User: The target is an alkyl sulfatase C-terminal domain-containing protein from a Euryarchaeota archaeon.

Target sequence: MEIGEELRRTIEKFVGEVNNNERVQKLIRKWSSVVNIWGRDIDEGYILEVQNGKVISVRKAASKDDATVKVIGDTATLIRMFNGKEKIAHLYLDGVIETYGSERDQIVLDAIARLLWS

Starting antibody Fv, each chain numbered sequentially: VH: QVQLQESGPGLVKPSETLSLTCTVSGYFNWKFNILGWIRQPPGKGLEWIGSITGYGDTYYNPSLKTRVTISVDTSKNQFSLKLSSVTAADTAVYYCARLRPGRRRPGRPRVSAIIIWGQGTMVTVSS VL: QSALTQPPSASGSPGQSVTISCTGTSSDIGGYDYVSWYQQHPGKAPKLMIYEVSKRPSGVPDRFSGSKSGNTASLTVSGLQAEDEADYYCSSDDDSTPLVFGGGTKLTVL

Predicted starting complex, target first:
């Protein structure tokens, strides 16, 4: 399996978990965003469109800059992160992943991770 | 809209310890932050003093390392600077700051920028 | 590896462009893409204008731009306005410390 396809499948599994978890949905019901999850080593990424707490689509990103809210890292790291195998804050503080966008969006992403994988 | 505010004595005697506190207000997630201290002697440039994460990991400018302690108290939304054995050369405006991480190499934390600066507080070292 | 080198002053007329240089070594600017620029008005704290060589934080106008080539970073201010008159400092990550600074450039708008 190509690593880009593994990333796509990982993201789609994560989206399913977000959309079907009652605690996550309560937390993020008022959150809307467009988030690019970008594998910098393969120059591929996926856009999550979030409307009122629901991820309504996942599509391949046209570029790194296809959304202003971004989570950028090596693809293997992103796969581990979106499978709940990493602590997002530690990856961020060590510069292993780079995030762009508002502080609110970073806090929401961290809270989703804590609710899914705590 | 995170805000940082320095507080502490404006005058410190030589050989004593300079002690400053920075109070953090607004939206703030300690887990996602590196906090730091920078100083600027009057009419001169900027010097990084050191940093601390919300987890308590510290990193200090080698030129000051033997005299500097930075600590955090997340329950009070504060972090602090202590600089021991001060001289007139330590007279400066002291800024607390929120820092953006950069890509780390093993054993070396990195900082890519200073995102938010406090307003600054002047500390004069004089007898 | 010491402070980064900036010209002590720069000037331009309203509407013109000015470029401020920041020269270091392979241990700082040449070795890392963590160049940042700060604007400081008299009596005020510095404000982040550019980070990671060329990125603007939210709220900074696009007439501020950054670049680097080799060991030299540049800040370009186009469409100069009176409020751009300030001191400008560059900064870089360095092999020995995470933040080394230039000596500052006083930008005058004529």
């Amino acid at each position: 399996m190509e690593i880009g396809e593994e990333l796509r499948r990982t993201i789609e599994k994560f989206v399913g978990e977000v959309n079907n978890n009652e605690r996550v949905q309560k937390l993020i019901r008022k959150w809307s965003s467009v988030v690019n999850i970008w594998g910098r080593d393969i120059d591929e990424g996926y856009i999550l469109e979030v409307q009122n707490g629901k991820v309504i689509s996942v599509r391949k990103a046209a570029s790194k800059d296809d959304a202003t809210v971004k989570v950028i890292g090596d693809t293997a790291t992103l796969i581990r992160m979106f499978n709940g195998k990493e602590k997002i804050a530690h990856l961020y503080l060590d510069g292993v992943i780079e995030t762009y966008g508002s502080e609110r969006d970073q806090i929401v992403l961290d809270a989703i991770a804590r609710l899914l994988w705590s | 809209q995170v805000q940082l505010q320095e507080s502490g004595p404006g005058l410190v005697k030589p050989s004593e310890t300079l002690s400053l506190t920075c109070t953090v207000s607004g939206y703030f997630n300690w887990k996602f932050n590196i906090l730091g201290w920078i100083r600027q002697p009057p009419g001169k440039g900027l010097e990084w003093i050191g940093s601390i994460t919300g987890y308590g990991d510290t990193y200090y400018n080698p030129s000051l390392k033997t005299r500097v302690t930075i600590s955090v108290d997340t329950s009070k939304n504060q972090f602090s600077l202590k600089l021991s054995s001060v001289t007139a050369a330590d007279t400066a405006v002291y800024y607390c700051a929120r820092l953006r991480p950069g890509r780390r190499r093993p054993g070396r934390p990195r900082v890519s920028a200073i995102i938010i600066w406090g307003q600054g507080t002047m500390v004069t070292v004089s007898s | 590896q010491s402070a980064l080198t900036q010209p002590p002053s720069a000037s331009g007329s309203p509407g013109q462009s000015v470029t401020i240089s920041c020269t270091g070594t392979s241990s700082d600017i040449g070795g890392y893409d963590y160049v940042s620029w700060y604007q400081q008005h008299p009596g005020k704290a510095p404000k982040l204008m550019i980070y990671e060589v060329s990125k603007r934080p939210s709220g900074v106008p696009d007439r501020f731009s950054g670049s680097k080539s080799g060991n030299t970073a540049s800040l370009t201010v186009s469409g100069l306005q009176a409020e751009d008159e300030a001191d400008y400092y560059c900064s870089s990550d360095d092999d020995s410390t995470p933040l080394v600074f230039g000596g500052g450039t006083k930008l005058t708008v004529l």

Expert: However plausible, the structures and binding effects here are all computed, not measured.

User: If I introduce H:K31E/H:N33Q, what happens to binding?

Expert: Predicted binding stays put, so the starting design remains the current lead. In CDR-H1, H:Glu31 keeps the lysine's contact with target Ala89. It gives up a salt bridge to target Asp110 but escapes the like charge of target Arg114, effects that may cancel. H:Gln33, like the asparagine, only grazes target Leu93.

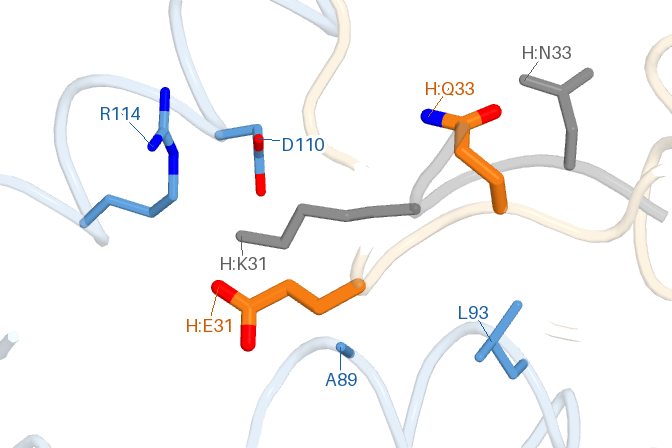
H:K31E/H:N33Q near Ala89, Leu93, Asp110 and Arg114, with old side chains gray, new ones orange and target residues blue. These views use one predicted model apiece and draw its polar contacts as dashes; the text goes by what most predictions agree on, which may be fewer bonds.

User: Could H:F32W/L:K55M weaken the interaction?

Expert: Unlikely; the prediction is stronger binding, and this mutant becomes the current lead. Binder residues carry a chain prefix, and target residues don't. H:Trp32 keeps the phenylalanine's packing against Ile88, Ala89, Tyr92 and Asp110, while its larger, NH-bearing ring reaches Gln106 and hydrogen-bonds to Asp110. In CDR-L2, L:Met55 rests on Tyr100 as the lysine does, minus the charge. H:Arg104 also shifts from Asp94 to Gly95. Either edit could be responsible.

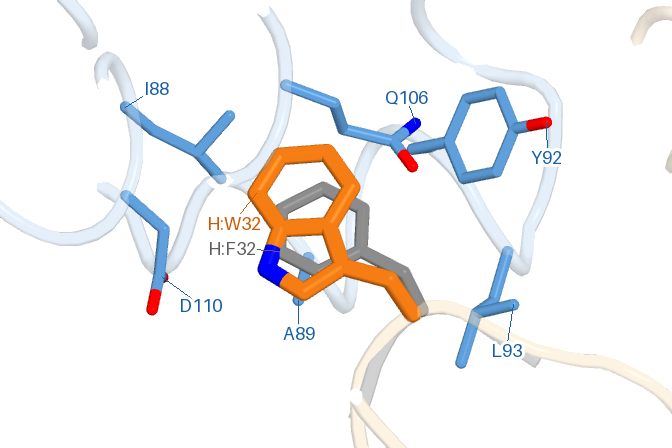
H:F32W with Ile88, Ala89, Tyr92, Gln106 and Asp110.

User: Say we engineer in H:Y55R/H:G102E. Gain, loss or no real change?

Expert: A large predicted loss, with no reliable placement on the target. In the current lead, CDR-H2's H:Tyr55 hydrogen-bonds to His90 and lies against it and Leu93, while CDR-H3's H:Gly102 skims Gly95. The tyrosine may be missed, or the loop may lack room for glutamate.

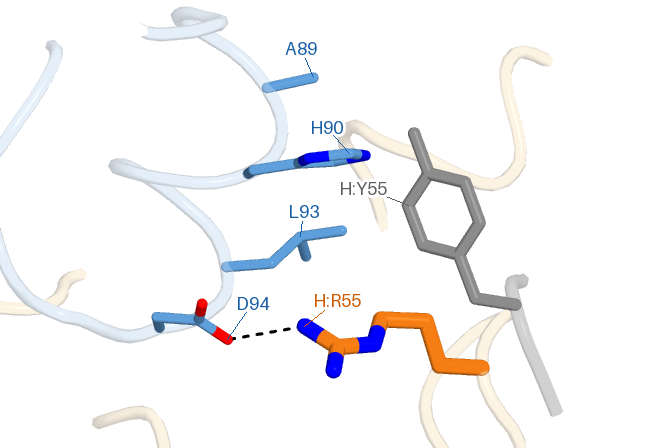
H:Y55R beside His90, Leu93 and Asp94.

User: What happens to binding with H:K31E/H:Y55R?

Expert: Predicted binding increases, and both edits join the current lead. H:Glu31 turns repulsion from Arg114 into a salt bridge. H:Arg55 trades the tyrosine's contacts for a salt bridge to Asp94, and H:Thr53 settles against Leu93. Each new charge thus meets its opposite on the target. Since arginine is accommodated here, H:G102E is the likelier cause of the previous loss.

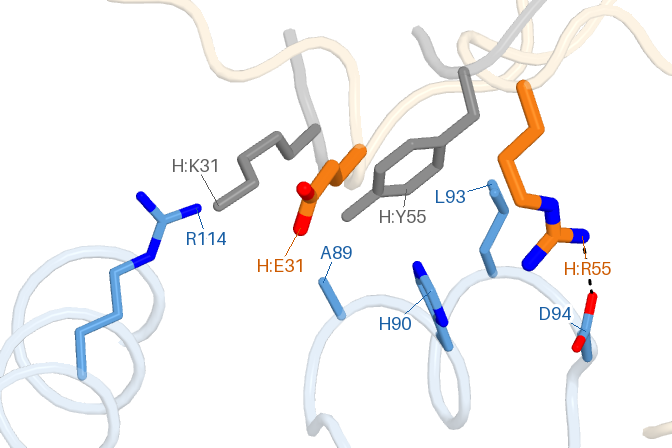
H:K31E/H:Y55R with His90, Leu93, Asp94 and Arg114.

User: Could H:W32F/L:I29V weaken the interaction?

Expert: Yes, predicted binding weakens, so neither edit stays. H:Phe32 keeps most of the packing but loses Gln106 and the hydrogen bond to Asp110, and H:Glu31 parts from Arg114. Losing polar contacts without replacements may be the cost. Neither L:Ile29 nor its valine substitute, in CDR-L1, makes lasting target contact.

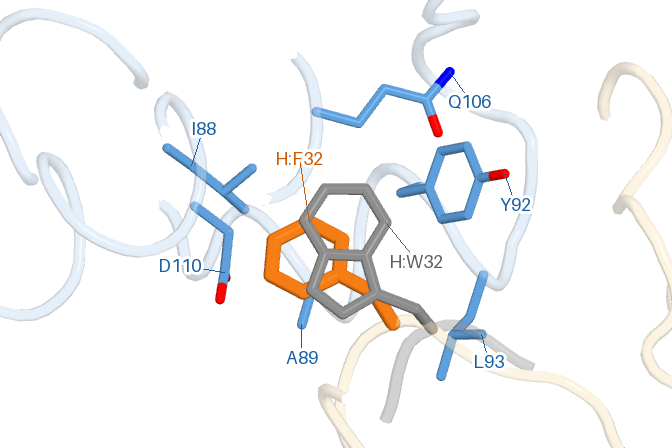
H:W32F with Ala89, Tyr92, Gln106 and Asp110.

User: Say we try H:E31V/H:R103D. Gain, loss or no real change?

Expert: A steep predicted loss, leaving the binding mode uncertain. Valine cannot make H:Glu31's salt bridge to Arg114. In CDR-H3, H:Arg103 leans on Glu98 and, despite the shared charge, Arg40. Aspartate might seem suited to Arg40, but it is much shorter and could repel Glu98.

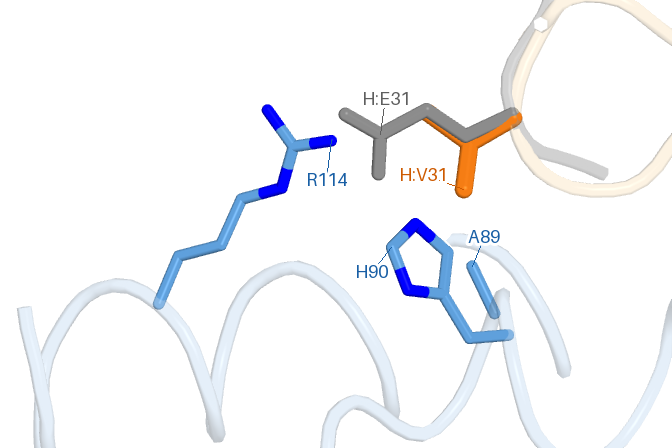
H:E31V laid onto the current lead's pose, near Ala89, His90 and Arg114.

User: If I introduce H:E31Q/H:R103A, what happens?

Expert: Predicted binding falls sharply. Neutral H:Gln31 loses the Arg114 salt bridge and only brushes Ala89, His90 and Leu93. H:Ala103 loses the arginine's packing and scarcely reaches Gly95 and Glu98. Charge at H:31, reach at H:103 or both may matter.

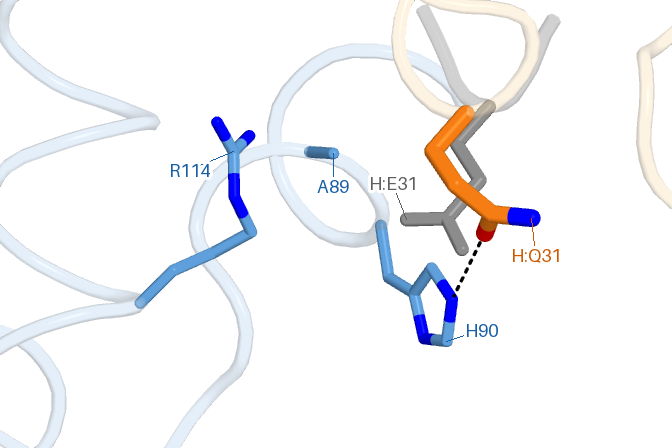
H:E31Q near Ala89, His90 and Arg114.

User: Could H:R55T/H:P101T weaken the interaction?

Expert: Yes, greatly, according to the prediction. Short, uncharged H:Thr55 loses the Asp94 salt bridge. In CDR-H3, H:Pro101 sits against Tyr92 and Leu93; threonine keeps Tyr92 and adds a backbone hydrogen bond to it, but lets go of Leu93. So does H:Thr53, suggesting that this hydrophobic side chain needs covering.

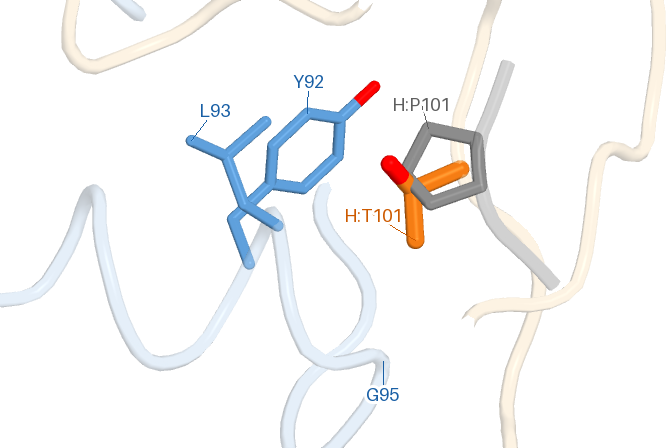
H:P101T with Tyr92, Leu93 and Gly95.

User: Say we engineer in H:R100V/H:R104P. Gain or loss, or neither?

Expert: A heavy predicted loss, with no dependable model of the complex. In the current lead's CDR-H3, H:Arg100 hydrogen-bonds to the Thr99 backbone and lies against Tyr100. H:Arg104 touches Gly95 and Val96, sharing a backbone hydrogen bond with Gly95. Valine probably lacks the reach, and proline, with no backbone NH, may disrupt that pairing.

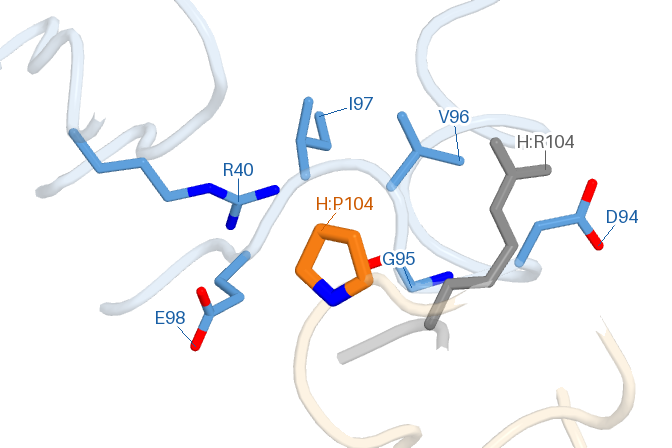
H:R104P laid onto the current lead's pose, near Asp94, Gly95 and Val96.

User: What happens to binding with H:Y27I/H:R100T?

Expert: Predicted binding drops steeply. In CDR-H1, H:Ile27 loses the tyrosine's contact with Ile107, though H:Asn29 takes it up. H:Thr100 loses Thr99 and Tyr100, and L:Glu52's hydrogen bond to Tyr100 goes too. H:Glu31 switches from Arg114 to Lys87. Both replacements seem too short to engage the target.

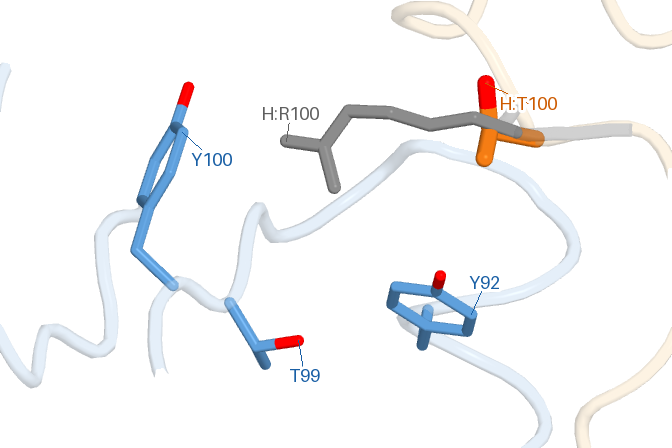
H:R100T near Tyr92, Thr99 and Tyr100.

User: Could H:P101A/H:G102L weaken the interaction?

Expert: Yes, predicted binding is far weaker, and the placement is unresolved. Alanine offers Tyr92 and Leu93 less surface than proline's ring, while leucine adds bulk where glycine passes Gly95. The loop may depend on a rigid proline followed by a flexible glycine.

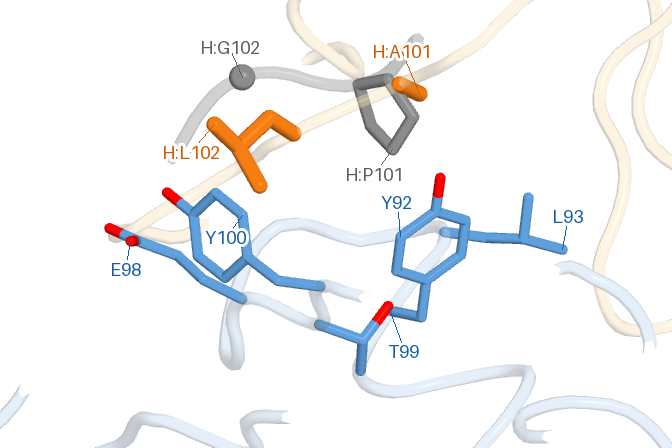
H:P101A/H:G102L near Tyr92, Leu93 and Glu98.

User: Say we try H:Y27F/H:P101Y. Gain, loss or no real change?

Expert: A large predicted loss, without a trustworthy binding mode. Phenylalanine removes only the hydroxyl from H:Tyr27, which rests on Ile107. The more drastic edit, and so the likelier cause, puts a bulky tyrosine where compact proline meets Tyr92 and Leu93.

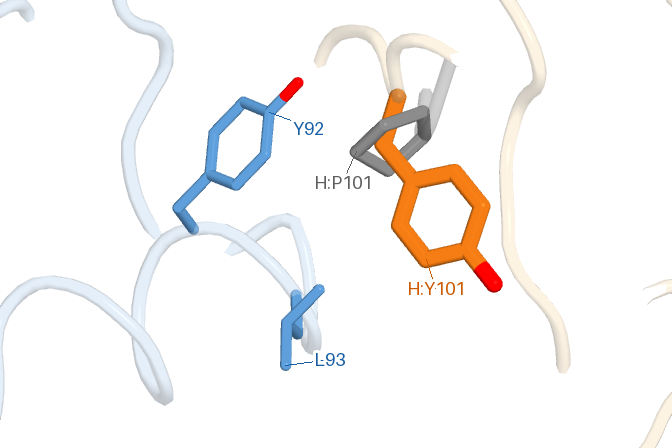
H:P101Y beside Tyr92 and Leu93.

User: If I introduce H:R55N/H:P101K, what happens?

Expert: Predicted binding decreases sharply, with no settled orientation. Asparagine cannot form H:Arg55's salt bridge to Asp94, and lysine brings a flexible, charged chain to the Tyr92 and Leu93 patch. Small, polar, aromatic and charged substitutes for H:Pro101 all fare badly, though always alongside another edit.

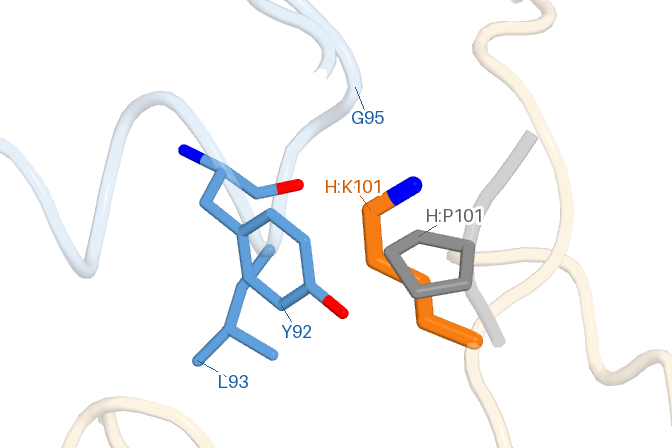
H:P101K near Tyr92, Leu93 and Gly95.

User: Could H:N29W/H:E31M weaken the interaction?

Expert: Yes, it is predicted to. In CDR-H1, H:Trp29 swaps the asparagine's hydrogen bond to Asp110 for packing against Arg114. H:Met31 swaps the Arg114 salt bridge for contact with His90. Nonpolar packing seems a poor exchange along this charged surface.

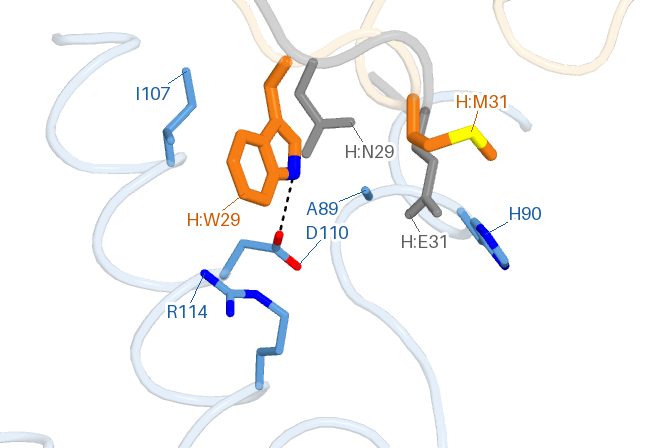
H:N29W/H:E31M with His90, Asp110 and Arg114.

User: Say we engineer in H:W32Q/H:N33Q. Gain, loss or no real change?

Expert: A predicted gain, making this mutant the current lead. H:Gln32 keeps Ala89 and Tyr92 but releases Ile88, Gln106 and Asp110, and H:33 still only grazes Leu93. The benefit may come from neighbours rearranging. H:Tyr27 now hydrogen-bonds to Asp110 and Arg114, and the H:Val2 backbone to Glu103. H:Glu31 leaves Arg114, forming a salt bridge with Lys87 and a hydrogen bond with His90. H:N33Q also appears in the neutral first mutant, which hints at H:W32Q without isolating it.

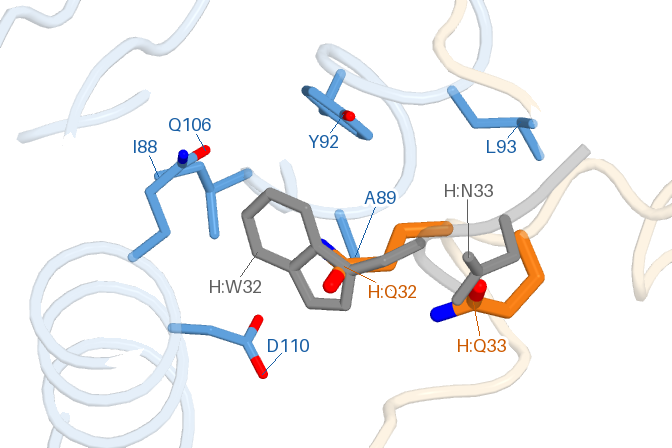
H:W32Q/H:N33Q with Ala89, Tyr92, Leu93 and Asp110.

User: What happens to binding with H:Y27R/H:E31D?

Expert: Predicted binding falls steeply, and no convincing complex emerges. H:Tyr27 covers Ile107 while hydrogen-bonding to Asp110 and Arg114; arginine lacks the ring and could repel Arg114. H:Asp31 keeps the charge but may fall short of Lys87 and His90.

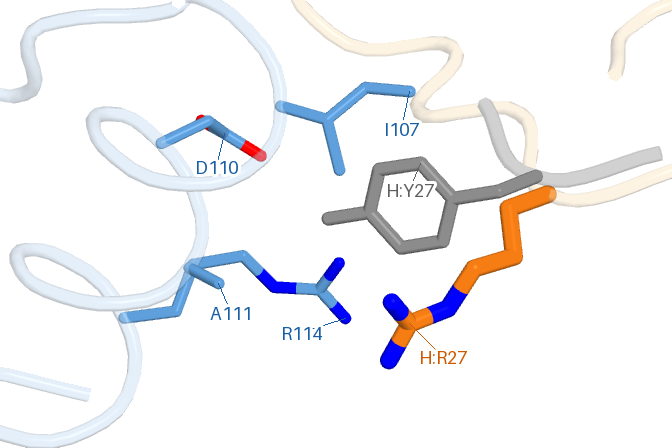
H:Y27R laid onto the current lead's pose, near Ile107, Asp110 and Arg114.

User: Which design is best overall, and what does this target want?

Expert: The best carries H:K31E/H:F32Q/H:N33Q/H:Y55R/L:K55M. It is predicted to bind far better than the start, with a confidently modelled interface.

Final sequence: VH: QVQLQESGPGLVKPSETLSLTCTVSGYFNWEQQILGWIRQPPGKGLEWIGSITGRGDTYYNPSLKTRVTISVDTSKNQFSLKLSSVTAADTAVYYCARLRPGRRRPGRPRVSAIIIWGQGTMVTVSS VL: QSALTQPPSASGSPGQSVTISCTGTSSDIGGYDYVSWYQQHPGKAPKLMIYEVSMRPSGVPDRFSGSKSGNTASLTVSGLQAEDEADYYCSSDDDSTPLVFGGGTKLTVL

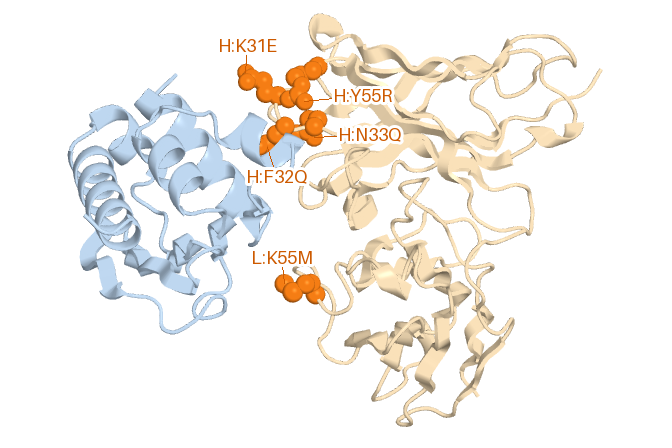
The final complex, with the target pale blue, the binder pale orange and side chains that differ from the start as orange spheres.

The edits come in pairs, so individual preferences are inferences. The predictions favor covering the target's helical Tyr92 and Leu93 patch with compact H:Pro101, supported by H:Ile34 and H:Thr53. Around it they favor long, complementary charges: H:Arg55 for Asp94, and H:Glu31 for Lys87 or Arg114. Asp110 suits hydrogen-bond donors such as H:Asn29 and H:Tyr27, whose ring also covers Ile107. H:32 needs to meet Ala89 and Tyr92 but need not be aromatic.

Along the target's Gly95 to Tyr100 stretch and nearby Arg40, they favor the long side chains of H:Arg100, H:Arg103 and H:Arg104, with L:Tyr51, L:Glu52 and L:Met55 around Tyr100. They disfavor replacing H:Pro101, H:Gly102 or H:Tyr27, shortening those arginines, and removing the charge at H:31 or H:55.